The starting design is a helical minibinder of 71 residues, modelled with its first and third helices lying against a gammaproteobacterial dTDP-4-dehydrorhamnose 3,5-epimerase.

Target sequence: MDYEKLAIPEVVLMTPKVFGDERGFFMESFRQSDFEKYCGNYQFVQDNHSKSKQGILRGLHYQLQKPQGKLVRVTRGEVFDVAVDLRQSSATFGQWVGATLSAENKQMLWVPPGFAHAFYVTSDEAEFQYKCTDYYNPGDEYCIRWDDPTLAIHWPLMSGRPPRVSDKDAQGESFMNAPMFD

Starting binder sequence: REASAASRSNIRKLLRFFLEYLRENGKKEEADALKNAPPGQKFRAMRALFKNHRKGFKEIIRRVAAEAARR

The predicted pose of the binder on its target:
């Protein structure tokens, strides 16, 4: 497993070592001792799995009182995955990083507590799986708009068309009005 | 290349433009208070001033968004 710190170094791109041939492959997809060394001392308590069609965008989501770290991966298809730093005292506050995650590249992204998270589906469909460091709490979930002009996220929009978002995500707060960490 | 991407911080530009706006509009005390705020408190301080300067702040966000789009 290779660990790469992105431009926001707390966000870590993980690339498994894949062994295989024409019959299939094997990879170690998670090792707690290595994860702790490179990402931090976290315990995962909930795993989630979703399937979304092309052009679907989910996010930018975070929990405030019980922040979630997320280790995300794609087991079918491809997404553009984004983390936004919401820690007000951070040197990278208000910056974002993104990575293309796919079943083909098998890469995973560590999005620590204190970050908002979103993904945009670029394949026909995507199956998105992630491990969480705290339980989902819908009463503590917040959303910042995917198209916030202060964040200025460069989404790889299909055919220049706007993404398809849920009603809840369409009603996300502006970055300037959203609650922050610290 | 397309496997990862990152932004430059728009918050520093937003802060710089808002300080400029405050000075140009005779709000020296507000500008000095914001400039002198601790680094971890600058965004909170800026948000507190935003409520009294909504029109000017809307223009500043438009400038930041336009500059980001040129990259």
């Amino acid at each position: 497993m290779d660990y790469e710190k992105l431009a926001i170094p707390e966000v870590v791109l993980m690339t498994p070592k894949v062994f295989g041939d024409e019959r299939g492959f094997f990879m170690e997809s998670f090792r707690q001792s290595d994860f702790e060394k490179y990402c931090g001392n976290y315990q995962f308590v909930q795993d989630n799995h979703s399937k979304s069609k092309q052009g679907i965008l989910r996010g930018l989501h975070y929990q405030l009182q019980k922040p979630q770290g997320k280790l995300v991966r794609v087991t079918r298809g491809e997404v553009f995955d984004v983390a936004v730093d919401l820690r007000q005292s951070s040197a990278t506050f208000g910056q974002w990083v993104g990575a293309t995650l796919s079943a083909e590249n098998k890469q995973m992204l560590w999005v620590p507590p204190g970050f908002a998270h979103a993904f945009y589906v670029t394949s026909d469909e995507a199956e998105f799986q992630y491990k969480c460091t705290d339980y989902y709490n819908p009463g503590d979930e917040y959303c910042i708009r995917w198209d916030d002009p202060t964040l200025a996220i460069h989404w790889p929009l299909m055919s220049g068309r706007p993404p398809r978002v849920s009603d809840k995500d369409a009603q996300g707060e502006s970055f300037m009005n959203a609650p922050m960490f610290d | 290349r397309e496997a990862s991407a990152a932004s430059r911080s728009n918050i520093r530009k937003l802060l710089r433009f808002f300080l400029e706006y405050l000075r140009e509009n005779g709000k020296k005390e507000e500008a000095d208070a914001l400039k002198n705020a601790p680094p971890g408190q600058k965004f909170r301080a800026m948000r507190a001033l935003f409520k009294n300067h909504r029109k000017g702040f809307k223009e500043i966000i438009r400038r930041v968004a336009a500059e980001a789009a040129r990259r």

From the first helix, Ser7 hydrogen-bonds to the backbone of the target's Trp96, and Ile11 rests against its Gly94 and Phe175. From the third, Phe43, Met46, Arg47 and Phe57 gather around the target's Met176, while Ile61 and Ala65 cover its Pro149.

All structures and outcomes here come from computation, not experiment. Each variant is made from, and compared with, the best binder so far, called the reference.

Leucine in place of Phe57, versus the starting design: a tie in predicted binding. Leucine hardly reaches the target's Met176, but the binder's Ile61 moves into contact with it, perhaps compensating. Phe57 stays.

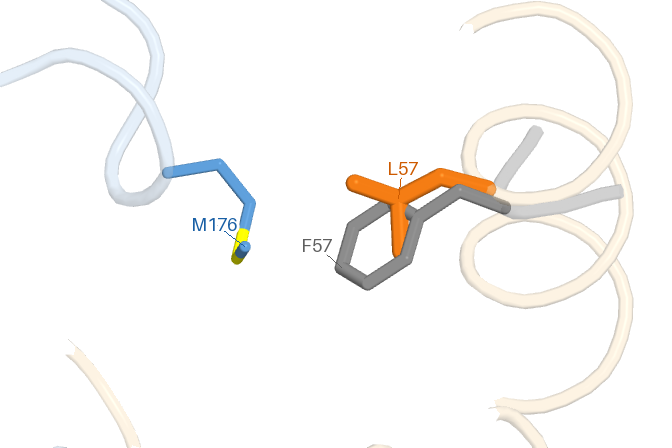
Leucine in place of Phe57 beside the target's Met176, with the old side chain gray, the new one orange and target residues blue. Only one of the repeated predictions is pictured each time, with dashes for its possible hydrogen bonds; the description keeps to bonds found in a majority of the models.

I'd call proline in place of Ser4 a winner for predicted binding. Serine only grazes the target's Leu6, whereas proline sits against it, and the binder's Ser9 gains a hydrogen bond to the backbone of target Gly94. Proline is well tolerated at the start of a helix, where its rigid ring may steady the chain. This becomes the reference.

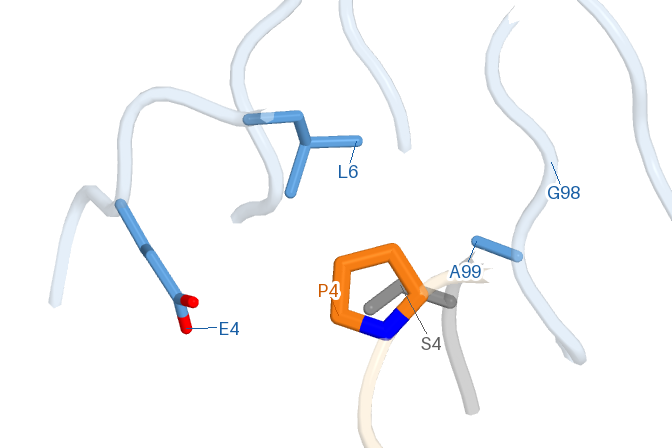
Proline in place of Ser4, with the target's Glu4, Leu6, Gly98 and Ala99.

With leucine in place of Phe43, modelled binding is indistinguishable from the reference's. Leucine keeps the contact with the target's Phe93 and adds Phe175, while the binder's Ser9 loses its contacts. An aromatic ring seems unnecessary here, but the substitution is not kept.

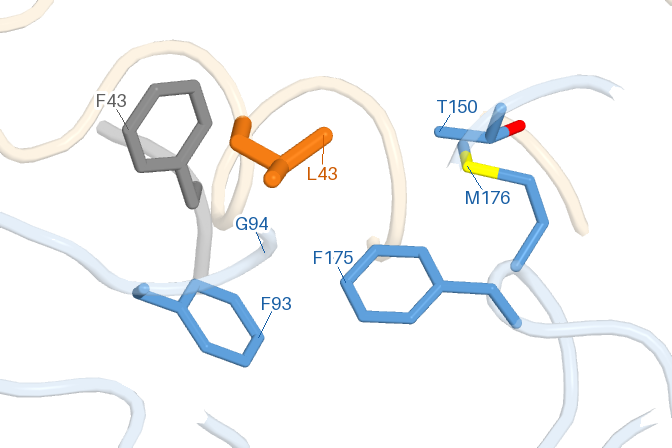
Leucine in place of Phe43, near the target's Phe93 and Phe175.

Histidine in place of Ile11 lowers predicted affinity. Isoleucine nestles among the target's Phe93, Thr150 and Phe175, whereas the more polar histidine turns toward Gly94 and Gln95, plausibly giving up hydrophobic burial for little return. The reference stands.

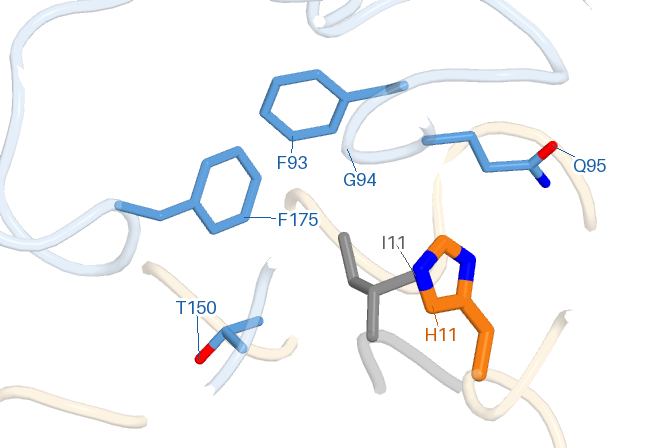
Histidine in place of Ile11, with the target's Phe93, Gly94, Gln95, Thr150 and Phe175.

Histidine in place of Ile11 together with glutamate in place of Arg54: predicted advantage to the reference. Ile11's hydrophobic contacts and Arg54's hydrogen bond to the target's Asn177 are both at stake, but the variant cannot be placed reliably, so its contacts offer no explanation.

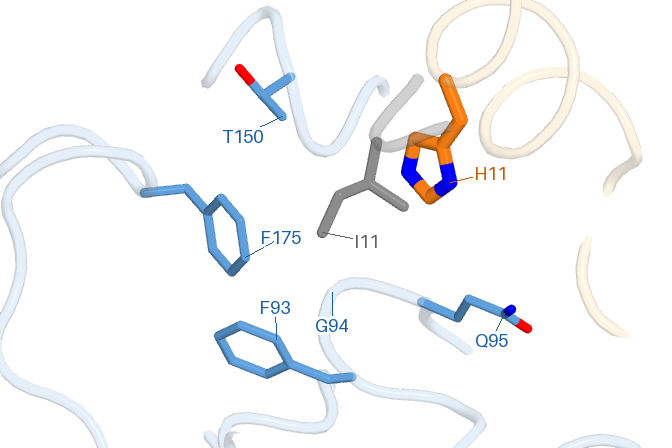
Histidine in place of Ile11, shown near the target's Phe93, Thr150 and Phe175.

I'd call isoleucine in place of Arg47 a loser for predicted binding, by a wide margin. Arginine lies along the target's Phe93, Met176 and Met180 and hydrogen-bonds to the backbone at Phe175, Met176 and Ala178. Isoleucine has neither the reach nor the side-chain donors, which probably explains why no dependable binding arrangement emerges.

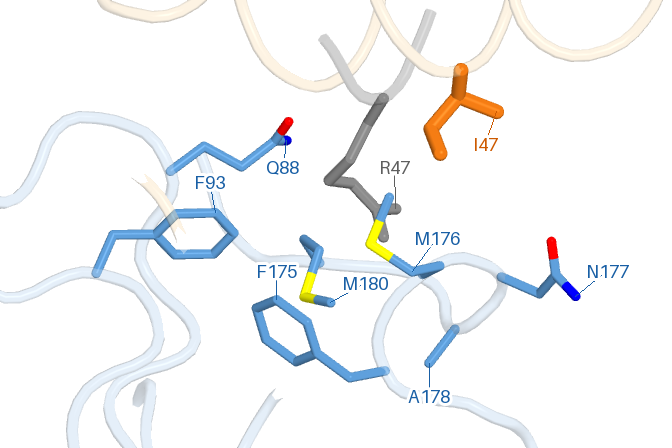
Isoleucine in place of Arg47, with the target's Phe93, Phe175, Met176, Ala178 and Met180.

A variant with serine in place of Glu2, histidine in place of Ile11 and leucine in place of Phe43 proves superior to the reference in modelled binding. Histidine now hydrogen-bonds to the backbone at the target's Gly94 and Thr150, and leucine touches its Phe93 and Phe175. Position 2 remains peripheral. Perhaps leucine covers the hydrophobic patch while histidine finds polar partners, but no single substitution can be credited. All three are carried forward.

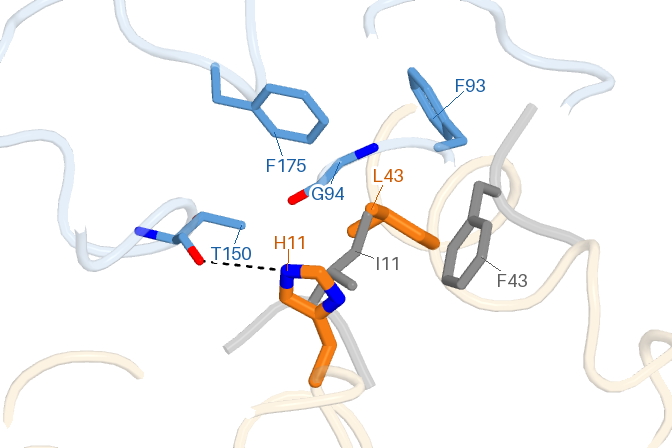
Histidine in place of Ile11 and leucine in place of Phe43, with the target's Phe93, Gly94, Thr150 and Phe175.

Alanine in place of Arg8 with tyrosine in place of Arg44 gives lower predicted affinity. Arg8 has little target contact to lose, and tyrosine still meets the target's Gln88. The trouble may be indirect, since the binder's Ser7 and His11 lose hydrogen bonds to target Trp96 and Gly94, respectively. Both arginines stay.

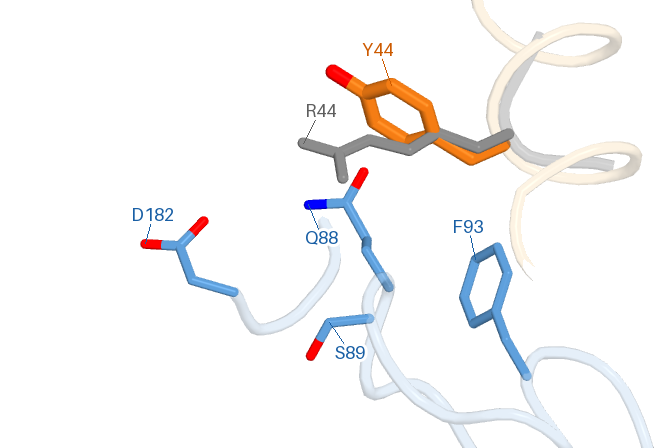
Tyrosine in place of Arg44, with the target's Gln88, Ser89, Phe93 and Asp182.

Alanine in place of Ser7 plus valine in place of Leu43: a large predicted advantage to the reference. Alanine lacks serine's hydroxyl, and every contact from this position to the target's Trp96 disappears. Valine keeps leucine's partners, though the binder's His11 lets go of target Thr150. Either substitution could contribute.

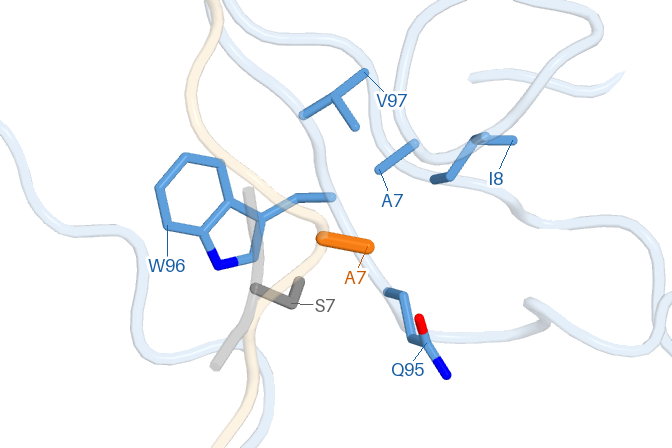
Alanine in place of Ser7, beside the target's Gln95, Trp96 and Val97.

I'd call methionine in place of Pro4 with lysine in place of Arg47 a loser for predicted binding. Methionine trades the target's Leu6 for Glu4. Lysine retains backbone hydrogen bonds to target Met176 and Ala178 but loses Gln88, Phe93 and Phe175. Its single amine seems a poor stand-in for arginine's broad guanidinium group, though methionine may share the blame.

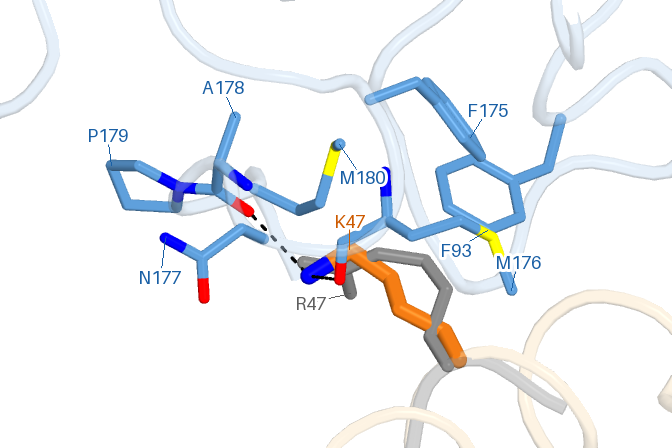
Lysine in place of Arg47, with the target's Phe93, Phe175, Met176, Ala178 and Met180.

Set against the reference, leucine in place of Arg44 is inferior in modelled binding. Leucine still touches the target's Gln88, but the binder's Ser7 and His11 lose the same hydrogen bonds as in the Tyr44 variant. Arginine may suit this polar edge better and help hold the whole binder in position.

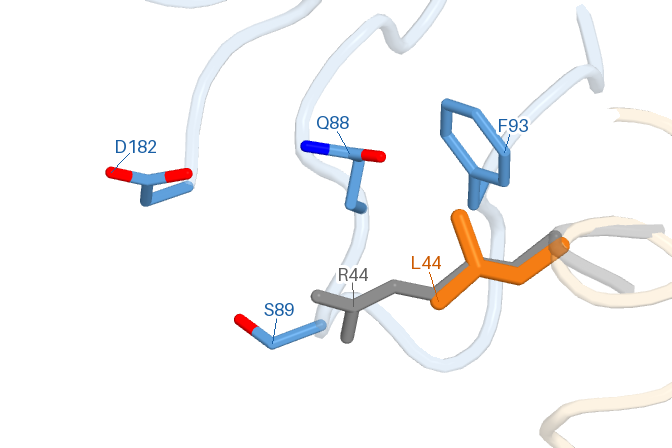
Leucine in place of Arg44, near the target's Gln88 and Ser89.

Histidine in place of Asn10 raises predicted affinity. Asparagine has no consistent partner in the reference, while histidine hydrogen-bonds to the backbone of the target's Pro149 and leans on Ala152. A ring offering both a donor and a flat face seems to suit this loop. The variant becomes the reference.

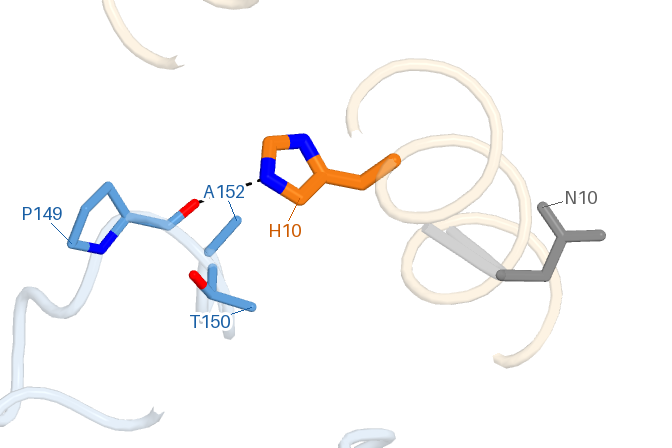
Histidine in place of Asn10 near the target's Pro149, Thr150 and Ala152, with the old binder laid onto the new pose.

Leucine in place of Pro4 versus the reference: a predicted tie. Proline by now touches the target's Ala7, and leucine adds Ile8 and Gln95, while the binder's Ser7 loses its hydrogen bond to target Trp96. The extra contact brings no clear gain, so proline stays.

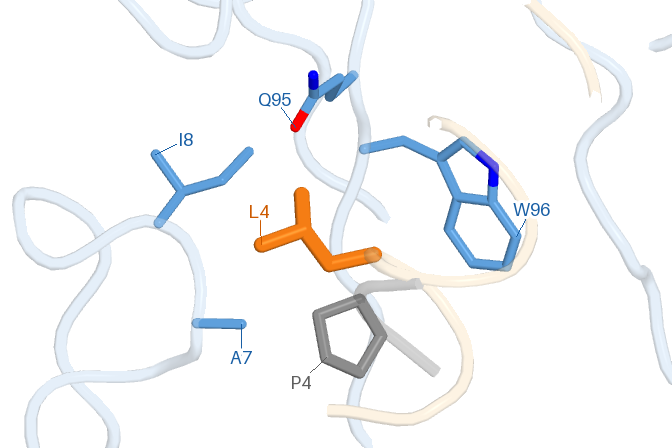
Leucine in place of Pro4, with the target's Ala7, Ile8, Gln95 and Trp96.

I'd call arginine in place of Ala6 a winner for predicted binding. Alanine scarcely reaches the target's His154, whereas the long arginine lies against it and forms a hydrogen bond. The binder's Arg8 also gains a hydrogen bond to target Gln95, so the benefit may be partly indirect. Arg6 joins the reference.

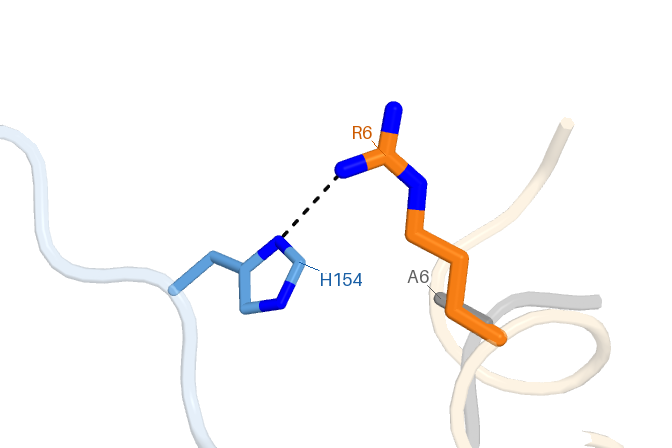
Arginine in place of Ala6, beside the target's His154.

A variant with tyrosine in place of His10, phenylalanine in place of His11 and arginine in place of Met46 is far inferior in modelled binding. No trustworthy placement is found. The histidines hydrogen-bond to the backbone at the target's Pro149 and Thr150, which larger rings may be unable to reproduce. A new charge near target Met176 could also hurt.

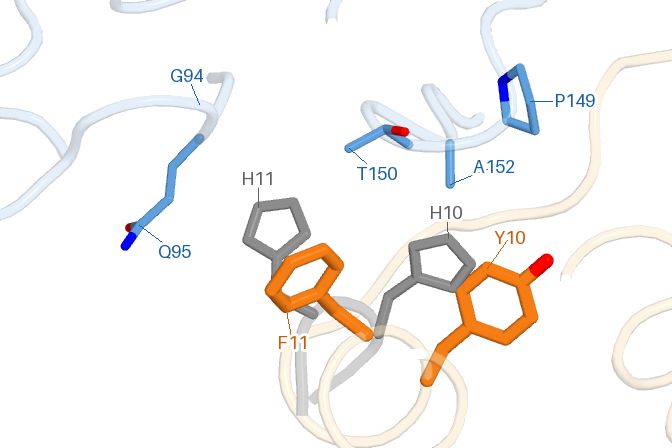
Tyrosine in place of His10 and phenylalanine in place of His11 near the target's Gly94, Pro149 and Thr150, with the variant laid onto the earlier design's pose.

Isoleucine in place of Ala3, asparagine in place of Ser7 and threonine in place of Phe50 together give much lower predicted affinity. Position 3 leaves the target's Trp96, asparagine bonds to the backbone at its Gly94 and Leu151, and threonine largely abandons its Met176 and Asn177. The binder's Pro4 loses contacts too, suggesting a displaced first helix that the new hydrogen bonds cannot make up for.

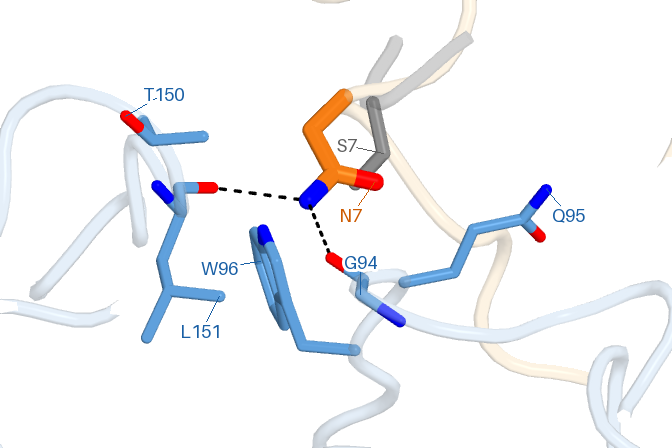
Asparagine in place of Ser7, with the target's Gly94, Trp96 and Leu151.

Tyrosine in place of Phe50 with glutamate in place of Arg54: predicted advantage to the variant. Tyrosine keeps a ring against the target's Met176 and Asn177, while glutamate gives up arginine's hydrogen bond to Asn177. The binder's Ile61 and Ala65 gain contact with target Met176 and Pro149, respectively, but other contacts vanish, leaving the improvement unexplained. Both substitutions enter the reference.

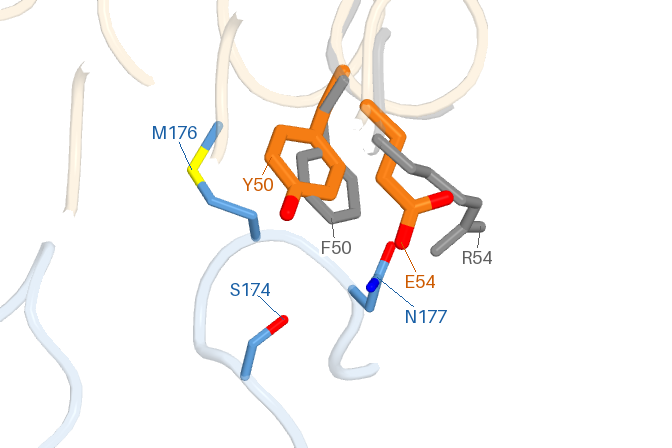
Tyrosine in place of Phe50 and glutamate in place of Arg54, with the target's Ser174, Met176 and Asn177.

On this reference, I'd call alanine in place of Arg8 with tyrosine in place of Arg44 a heavy loser for predicted binding. Arg8 now hydrogen-bonds to the target's Gln95 and Arg44 to its Ser89. Both bonds go, which may explain why the pair costs more than before, even though tyrosine gains contact with target Phe93.

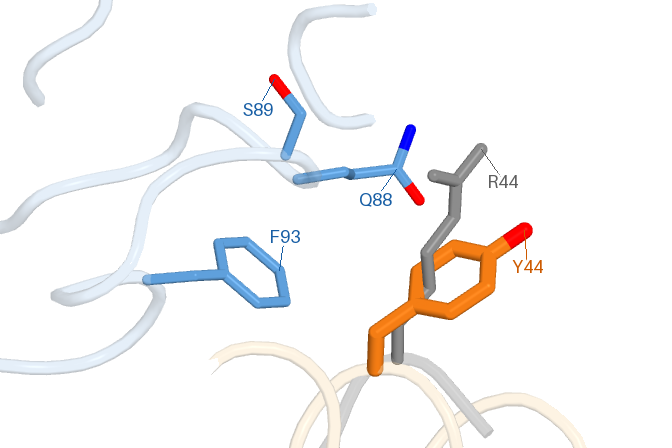
Tyrosine in place of Arg44, with the target's Gln88, Ser89 and Phe93.

The best design is therefore the variant that introduced Tyr50 and Glu54, which also carries Ser2, Pro4, Arg6, His10, His11 and Leu43. It has a confidently modelled interface and is predicted to bind far better than the start.

Final binder sequence: RSAPARSRSHHRKLLRFFLEYLRENGKKEEADALKNAPPGQKLRAMRALYKNHEKGFKEIIRRVAAEAARR

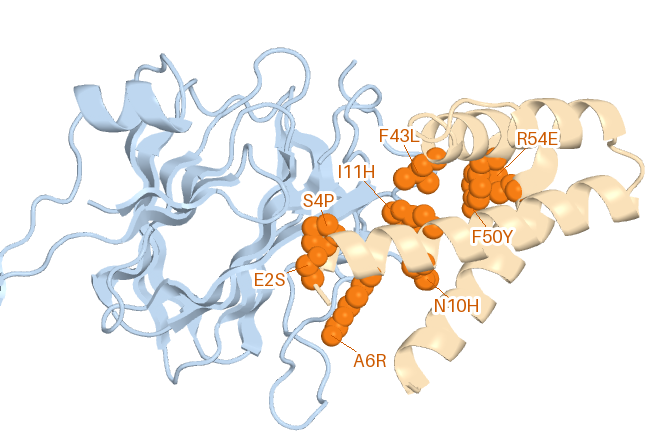
The whole final complex, with the target pale blue, the binder pale orange and side chains that differ from the start as orange spheres.

Against this target, the predictions favor hydrophobic cover combined with hydrogen bonds to exposed loop backbone. The clearest anchor is the binder's Arg47, which does both along the target's Phe175 to Met180. Around it, they favor leucine or phenylalanine at binder position 43 for the target's Phe93 and Phe175, an aromatic ring at 50 for its Met176 and Asn177, and arginine at 44 for its Gln88 and Ser89.

On the first helix, they favor proline or leucine at 4, serine at 7, arginine at 8 facing target Gln95, and histidines at 10 and 11 for the backbone of target Pro149 and Thr150. His11 is favored only in combination, having arrived with Ser2 and Leu43. Arginine at 6 also helps, although its contact with target His154 is not evident in the final model.

The predictions argue against hydrophobic replacements for Arg44 or Arg47. More tentatively, because these came with other substitutions, they discourage lysine at 47, replacing Ser7 or Arg8, enlarging the two histidines, and shrinking position 50.